Designing a minibinder for a Corynebacterium SRPBCC domain protein

A small alanine sits among long, charged side chains on a helix of the target, an SRPBCC domain-containing protein from Corynebacterium. This helix and nearby strands form the site for a 67-residue minibinder. Nothing here is measured in a laboratory: both the structures and the outcomes come from computer prediction.

Target sequence: MRDFTASFSVPATREEVYEAITKPKTWWDERVEGDAAEQGSEFHYSDDDRYVGFSVKEADDGKRIVWDVEPTDNPKEDHEWDDTSLIFDIEEDESGKTKVNFTHRGMRPHDSGYEEIAKEWRERIAKGLQPLIRRREENSTDS

Starting binder: NLYKGLSKEERDFVESSPEMKDLFKWLVEYRKKGWSRDDLMSSAKLFYNDEDSKRLVENVIKYIMAQ

Backbone model:
């Protein structure tokens, strides 16, 4: 089992960060559908080649989000995600900023599958999630 | 052209993978959008986990901030 982990801090409140995380359609992929915010709700990620279904196991506003990967009947189901969870821990850091600790927990030690998922997470966190949280500093002129 | 002001070591680092090349271009783009040095560092630190890479990334961002 291998975990992917990533941490970052942003000058936003824990509640603003939490709200941004729960909108994966905005920062992850526009093809995300469902409710990623309410405990017990379900959502899914789908592209041309794969499908991954999730349930919201924990939803502790401003503190923690846990999404469990759920088995589905979809023939495109990506089994590299089986038995894994996505975990966001949110806390105030020593400088008064909000620190996010992201974990994709329980991935198998298969070289190519792990590296591709890890690369996707680095890109989506850096290019999607961080800009979404920081949007108020950046007056969007291209949306 | 964007590489001309980097040292050989810094250019080799940026060119070490497609992921690092893409990160460099992204950092330049977001510098132009007004992101601070700390903001760029926060994104870039996702892509390394050792002191040598940290030093190189810091120097690359310093170069970008000077543009």
């Amino acid at each position: 089992m291998r975990d992917f982990t990533a941490s970052f801090s942003v000058p936003a409140t824990r509640e603003e960060v939490y709200e941004a995380i729960t909108k994966p359609k905005t920062w992850w992929d526009e093809r995300v559908e469902g409710d990623a915010a309410e405990q017990g709700s379900e959502f899914h990620y789908s592209d041309d080649d794969r499908y991954v279904g999730f349930s919201v196991k924990e939803a502790d506003d401003g503190k923690r989000i846990v999404w469990d990967v759920e088995p589905t009947d979809n023939p495109k189901e990506d089994h590299e995600w089986d038995d894994t969870s996505l975990i966001f821990d949110i806390e105030e850091d020593e400088s008064g900023k909000t620190k996010v600790n992201f974990t994709h927990r329980g991935m198998r030690p298969h070289d190519s599958g792990y590296e591709e998922i890890a690369k996707e997470w680095r890109e989506r966190i850096a290019k999607g999630l961080q800009p979404l949280i920081r949007r108020r500093e950046e007056n969007s002129t291209d949306s | 052209n964007l590489y001309k002001g980097l040292s050989k070591e810094e250019r080799d680092f940026v060119e070490s993978s497609p992921e690092m090349k893409d990160l460099f271009k992204w950092l330049v783009e977001y510098r132009k959008k007004g992101w601070s040095r700390d903001d760029l560092m926060s994104s870039a630190k996702l892509f390394y986990n050792d002191e040598d890479s940290k030093r190189l990334v810091e120097n690359v961002i310093k170069y970008i901030m000077a543009q």

Each round makes one mutation in the parent, the best binder so far.

Round 1. The binder's Asp22, on its second helix, forms a salt bridge with target Lys127 but lies near the like-charged Glu123. Does mutating aspartate 22 to glutamine give a binder predicted to be at least as good as the parent? Result: Yes, it roughly matches it, though its placement is uncertain. Removing an attraction and a repulsion together may cancel out. The parent stays.

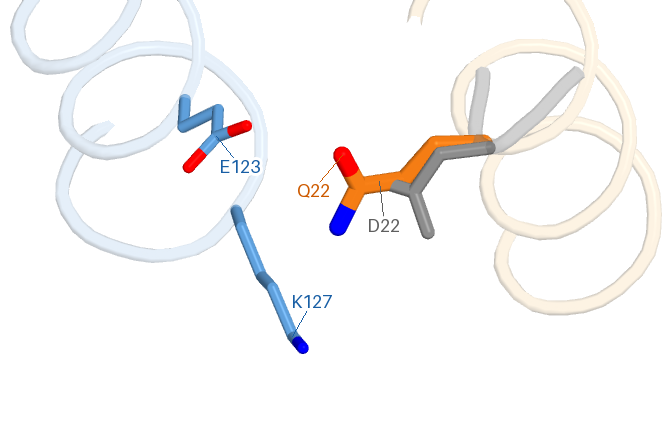
Aspartate 22 to glutamine near target Glu123 and Lys127, with the old side chain gray, the new one orange and target residues blue. Only one of the repeated predictions is pictured each time, with dashes for its possible hydrogen bonds; some don't hold up in repeat predictions, and the text doesn't count them.

Round 2. Lys33, on the same binder helix, only grazes target Glu138. If the binder carries lysine 33 to glutamine, does predicted binding get stronger? Result: No, it stays about the same, and the parent is kept. Gln33 makes no consistent contact, suggesting that this position contributes little.

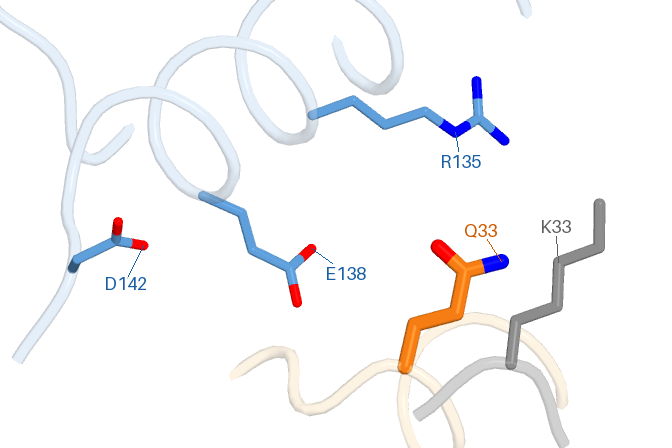
Lysine 33 to glutamine, with target Arg135, Glu138 and Asp142.

Round 3. The binder's Glu19, also on the second helix, rests against target Lys119 and forms a salt bridge with Arg122. Would you expect glutamate 19 to lysine to help the binder engage? Result: No, it is predicted to hinder engagement and is dropped. The variant has no reliable placement, but a positive charge probably suits these positive neighbours poorly.

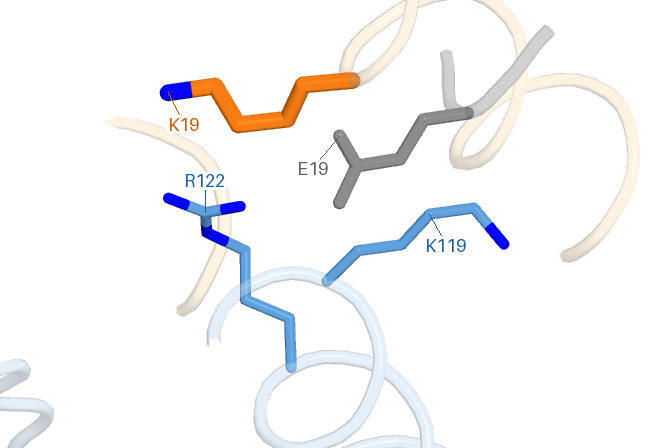
Glutamate 19 to lysine, with target Lys119 and Arg122.

Round 4. Phe47, on the binder's third helix, lies against target Arg122 and Ala126. Does phenylalanine 47 to glutamate leave predicted binding intact? Result: No, it impairs it, so Phe47 stays. How the variant docks is unclear. Glutamate could in principle pair with arginine, but this spot seems to favor a ring covering the alanine and the arginine's hydrocarbon stem.

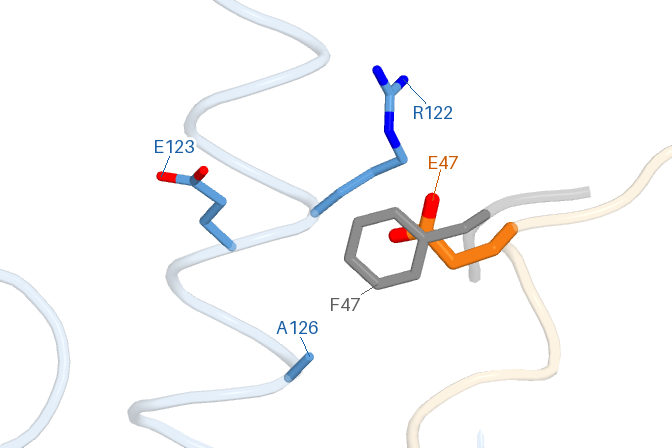
Phenylalanine 47 to glutamate, laid onto the parent's pose, with target Arg122, Glu123 and Ala126.

Round 5. Back at the binder's Glu19, beside target Lys119 and Arg122, should glutamate 19 to glutamine count as a predicted gain in binding? Result: No, it loses binding and is set aside. Its position on the target is unresolved. Glutamine keeps the size of glutamate without the charge, which suggests that the salt bridge matters.

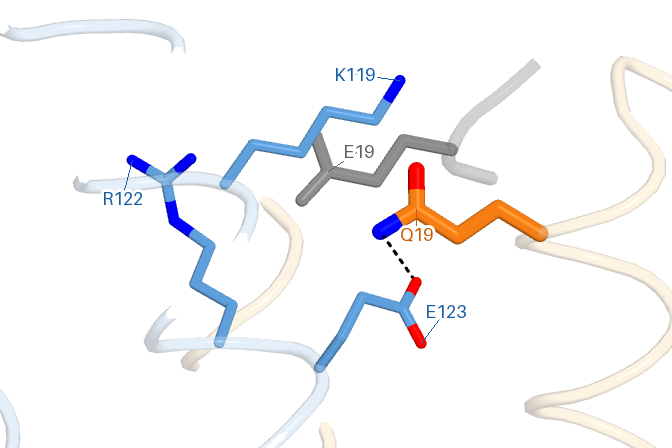
Glutamate 19 to glutamine, with target Lys119, Arg122 and Glu123.

Round 6. Asp39, on the binder's third helix, leans on target Arg134 and forms a salt bridge with it. Is aspartate 39 to glutamate predicted to at least equal the parent? Result: Yes, it about matches the parent, which is retained. Glu39 keeps the salt bridge, so the flexible arginine apparently accommodates either length of acid.

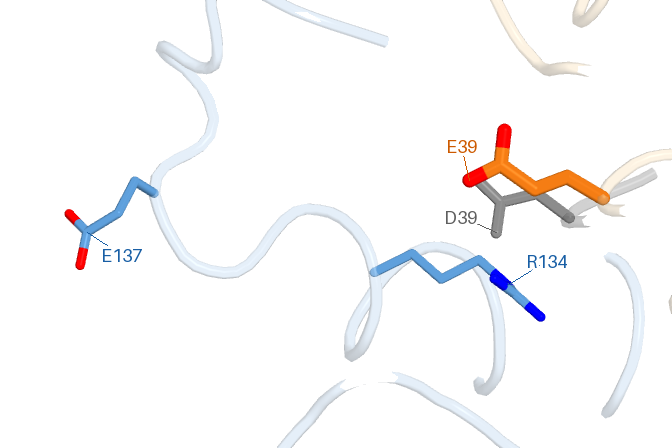
Aspartate 39 to glutamate, with target Arg134 and Glu137.

Round 7. The binder's Ser42, on the third helix, hydrogen-bonds to the backbone of target Ser9, in a strand. Would serine 42 to tryptophan strengthen modelled binding? Result: No, it weakens it instead, and Ser42 stays. No dependable arrangement emerges. The large ring removes the bonding hydroxyl and may crowd the strand.

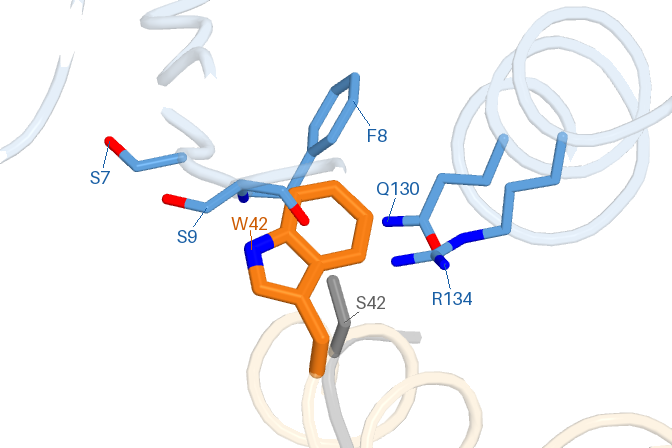
Serine 42 to tryptophan, laid onto the parent's pose, with target Ser7, Phe8, Ser9, Gln130 and Arg134.

Round 8. The binder's Glu19 still meets target Lys119 and Arg122. Would you expect glutamate 19 to alanine to help? Result: No, it is predicted to hinder engagement and is discarded. The docking is again uncertain. Lysine, glutamine and alanine all lack the negative charge, making its loss the simplest shared explanation.

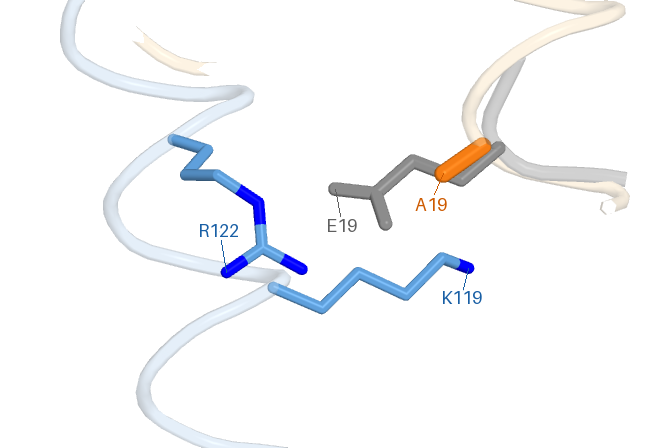
Glutamate 19 to alanine, laid onto the parent's pose, with target Lys119 and Arg122.

Round 9. Ser43, on the binder's third helix, hydrogen-bonds to target Gln130. Does serine 43 to alanine leave predicted binding intact? Result: Yes, and it improves it, so this variant becomes the parent. Ala43 only brushes target Ala126 and Gln130, and the binder's Asp22 no longer sits close to target Glu123. The serine's hydrogen bond seems dispensable. A nonpolar, helix-favoring residue may suit this spot, though such light contacts do not fully explain the gain.

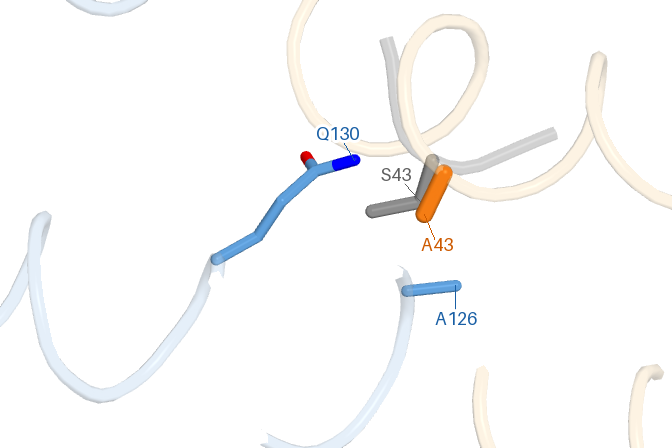
Serine 43 to alanine, with target Ala126 and Gln130.

Round 10. Asp38, early in the binder's third helix, has no regular contact with the target. Should aspartate 38 to proline be considered a predicted gain? Result: No, it loses binding, and the Ala43 parent stays. Pro38 grazes target Lys97, and the binder's Leu46 gains contact with target Arg122. These contacts do not explain the loss; proline may alter the start of the helix.

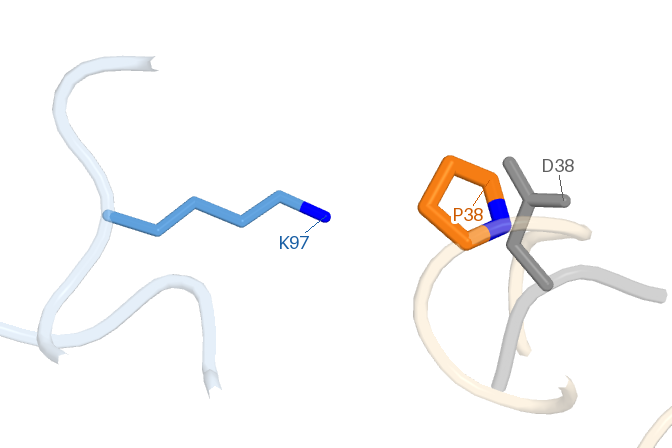
Aspartate 38 to proline, with target Lys97.

Round 11. The binder's Ala43 makes only light contact with target Ala126 and Gln130. Does alanine 43 to threonine meet the parent's standard in the prediction? Result: Yes, and far surpasses it, becoming the new parent. Thr43 nestles against target Ala126 and hydrogen-bonds to Gln130. It probably combines the nonpolar contact that alanine offers with a hydroxyl like serine's. Elsewhere, the binder's Trp26 gains contact with target Glu123, and its Tyr30 hydrogen-bonds to the backbone of target Ala126. The binder's Asp39 now rests on target Pro11 rather than Arg134, keeping the salt bridge, and its Glu19 loses an unfavorable approach to target Glu123.

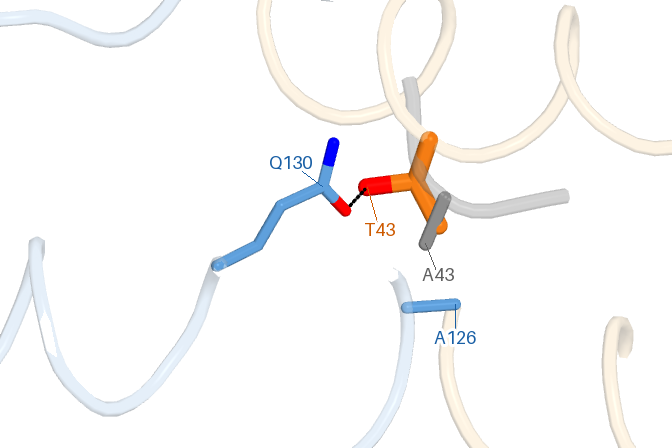
Alanine 43 to threonine, with target Ala126 and Gln130.

Round 12. In this parent, the binder's Phe47 still covers target Arg122 and Ala126. With phenylalanine 47 to tyrosine, does predicted binding get stronger? Result: No, it weakens greatly, and the mutation is dropped. Tyr47 touches the same residues, and the binder's Asp22 regains a salt bridge with target Lys127. However, the binder's Trp26 loses contact with target Glu123 and Ala126, and its Tyr30 loses the hydrogen bond to the target backbone. The added hydroxyl may shift a closely fitted interface.

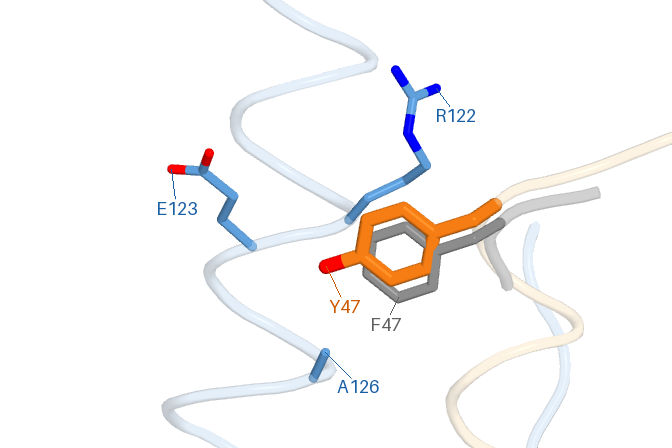
Phenylalanine 47 to tyrosine, with target Arg122, Glu123 and Ala126.

Round 13. At the same contact with target Arg122 and Ala126, would you expect phenylalanine 47 to leucine to help the binder engage? Result: No, it is predicted to hinder engagement severely, so Phe47 stays. The variant cannot be placed reliably. Taken with glutamate and tyrosine, this suggests that the position needs both the flat shape and the nonpolar character of phenylalanine.

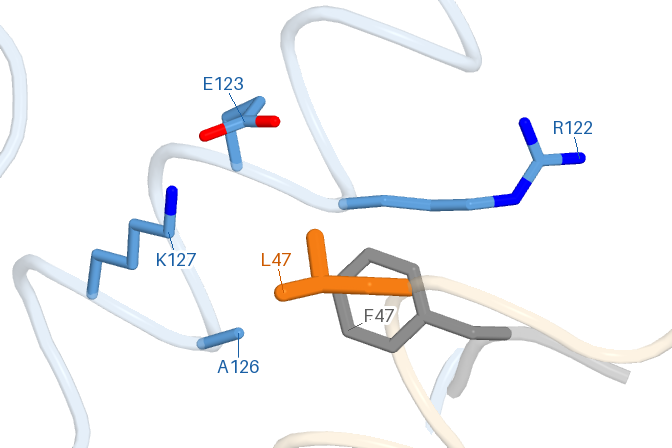
Phenylalanine 47 to leucine, with target Arg122, Glu123, Ala126 and Lys127.

Round 14. Ser36, in the loop before the binder's third helix, just brushes target Lys97. Does serine 36 to phenylalanine leave modelled binding intact? Result: No, it impairs it and is not kept. Phe36 finds no lasting partner on the target. The contacts say little about why, but serines just before a helix often stabilize its first turn, which phenylalanine cannot do in the same way.

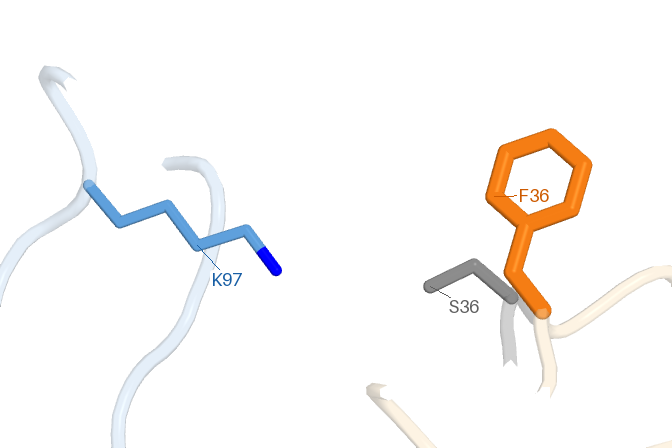
Serine 36 to phenylalanine, with target Lys97.

Round 15. Leu46, on the binder's third helix, sits against target Ile125 and Ala126. Should leucine 46 to glutamate count as a predicted gain? Result: No, it loses a great deal of binding, and Leu46 stays. The variant's placement is uncertain, but burying a charge against this nonpolar patch is probably costly.

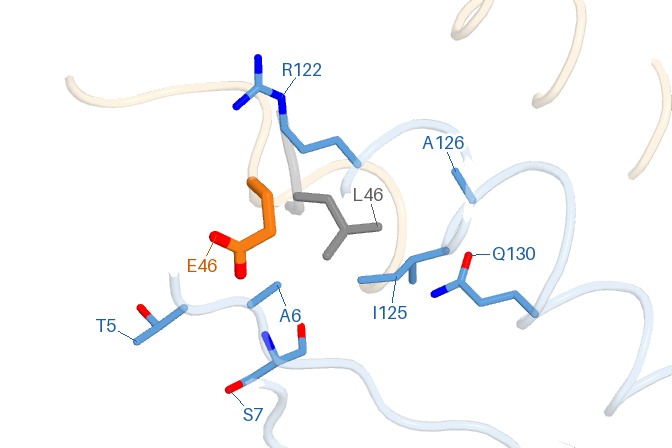
Leucine 46 to glutamate, laid onto the parent's pose, with target Thr5, Ala6, Ser7, Arg122, Ile125, Ala126 and Gln130.

Round 16. The binder's Asp39 now touches target Pro11 and forms salt bridges with Lys97 and Arg134. Is aspartate 39 to serine predicted to be at least as good as the parent? Result: No, it falls far short and is discarded. Ser39 lies against target Arg134 and hydrogen-bonds to it and Glu137, while the binder's Lys33 reaches target Glu138 and Asn139. But the binder's Trp26 loses target Glu123, its Tyr30 loses the backbone hydrogen bond, and its Asp22 again nears target Glu123. Since glutamate is tolerated in round 6, the negative charge probably anchors this end of the interface.

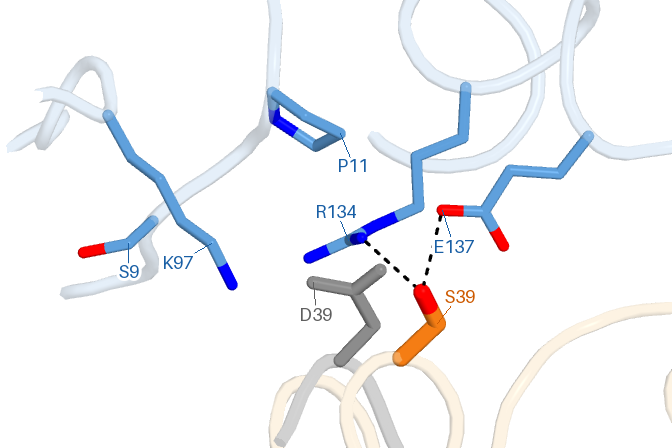
Aspartate 39 to serine, with target Ser9, Pro11, Lys97, Arg134 and Glu137.

The best design is the one from round 11, which differs from the start only by serine 43 to threonine. It is predicted to bind far better than the start, with a confidently modelled interface.

Final binder: NLYKGLSKEERDFVESSPEMKDLFKWLVEYRKKGWSRDDLMSTAKLFYNDEDSKRLVENVIKYIMAQ

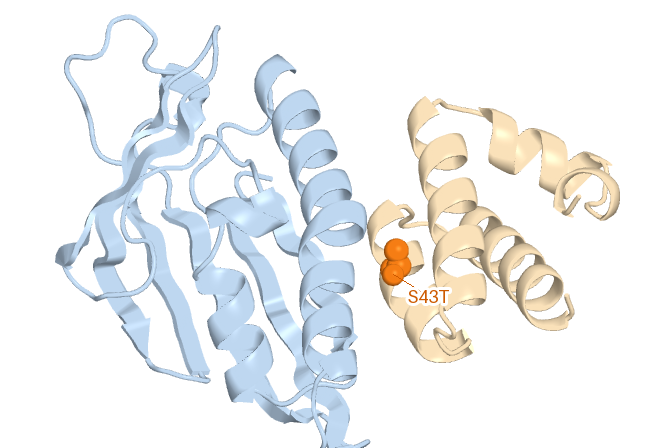
The final complex, with the target pale blue, the binder pale orange and the changed side chain, Thr43, as orange spheres.

What does this target want from a binder? The predictions favor a close fit around target Ala126: threonine at binder position 43, also bonding to target Gln130; nonpolar leucine at 46, against target Ile125; and phenylalanine at 47, against target Arg122. On either side they favor acids, at binder position 19 for target Arg122 and at 39 for target Lys97 and Arg134. A small serine at binder position 42 suits the backbone of target Ser9.

The binder's Trp26, Tyr30 and Trp35 add aromatic cover along the target helix from Glu123 to Arg134, though none is tested by mutation. Binder positions 22 and 33 appear to tolerate glutamine. The predictions argue against removing either key acid, putting a charge at 46 or 47, replacing Phe47 even with a close relative, adding bulky rings at 36 or 42, or placing proline at 38.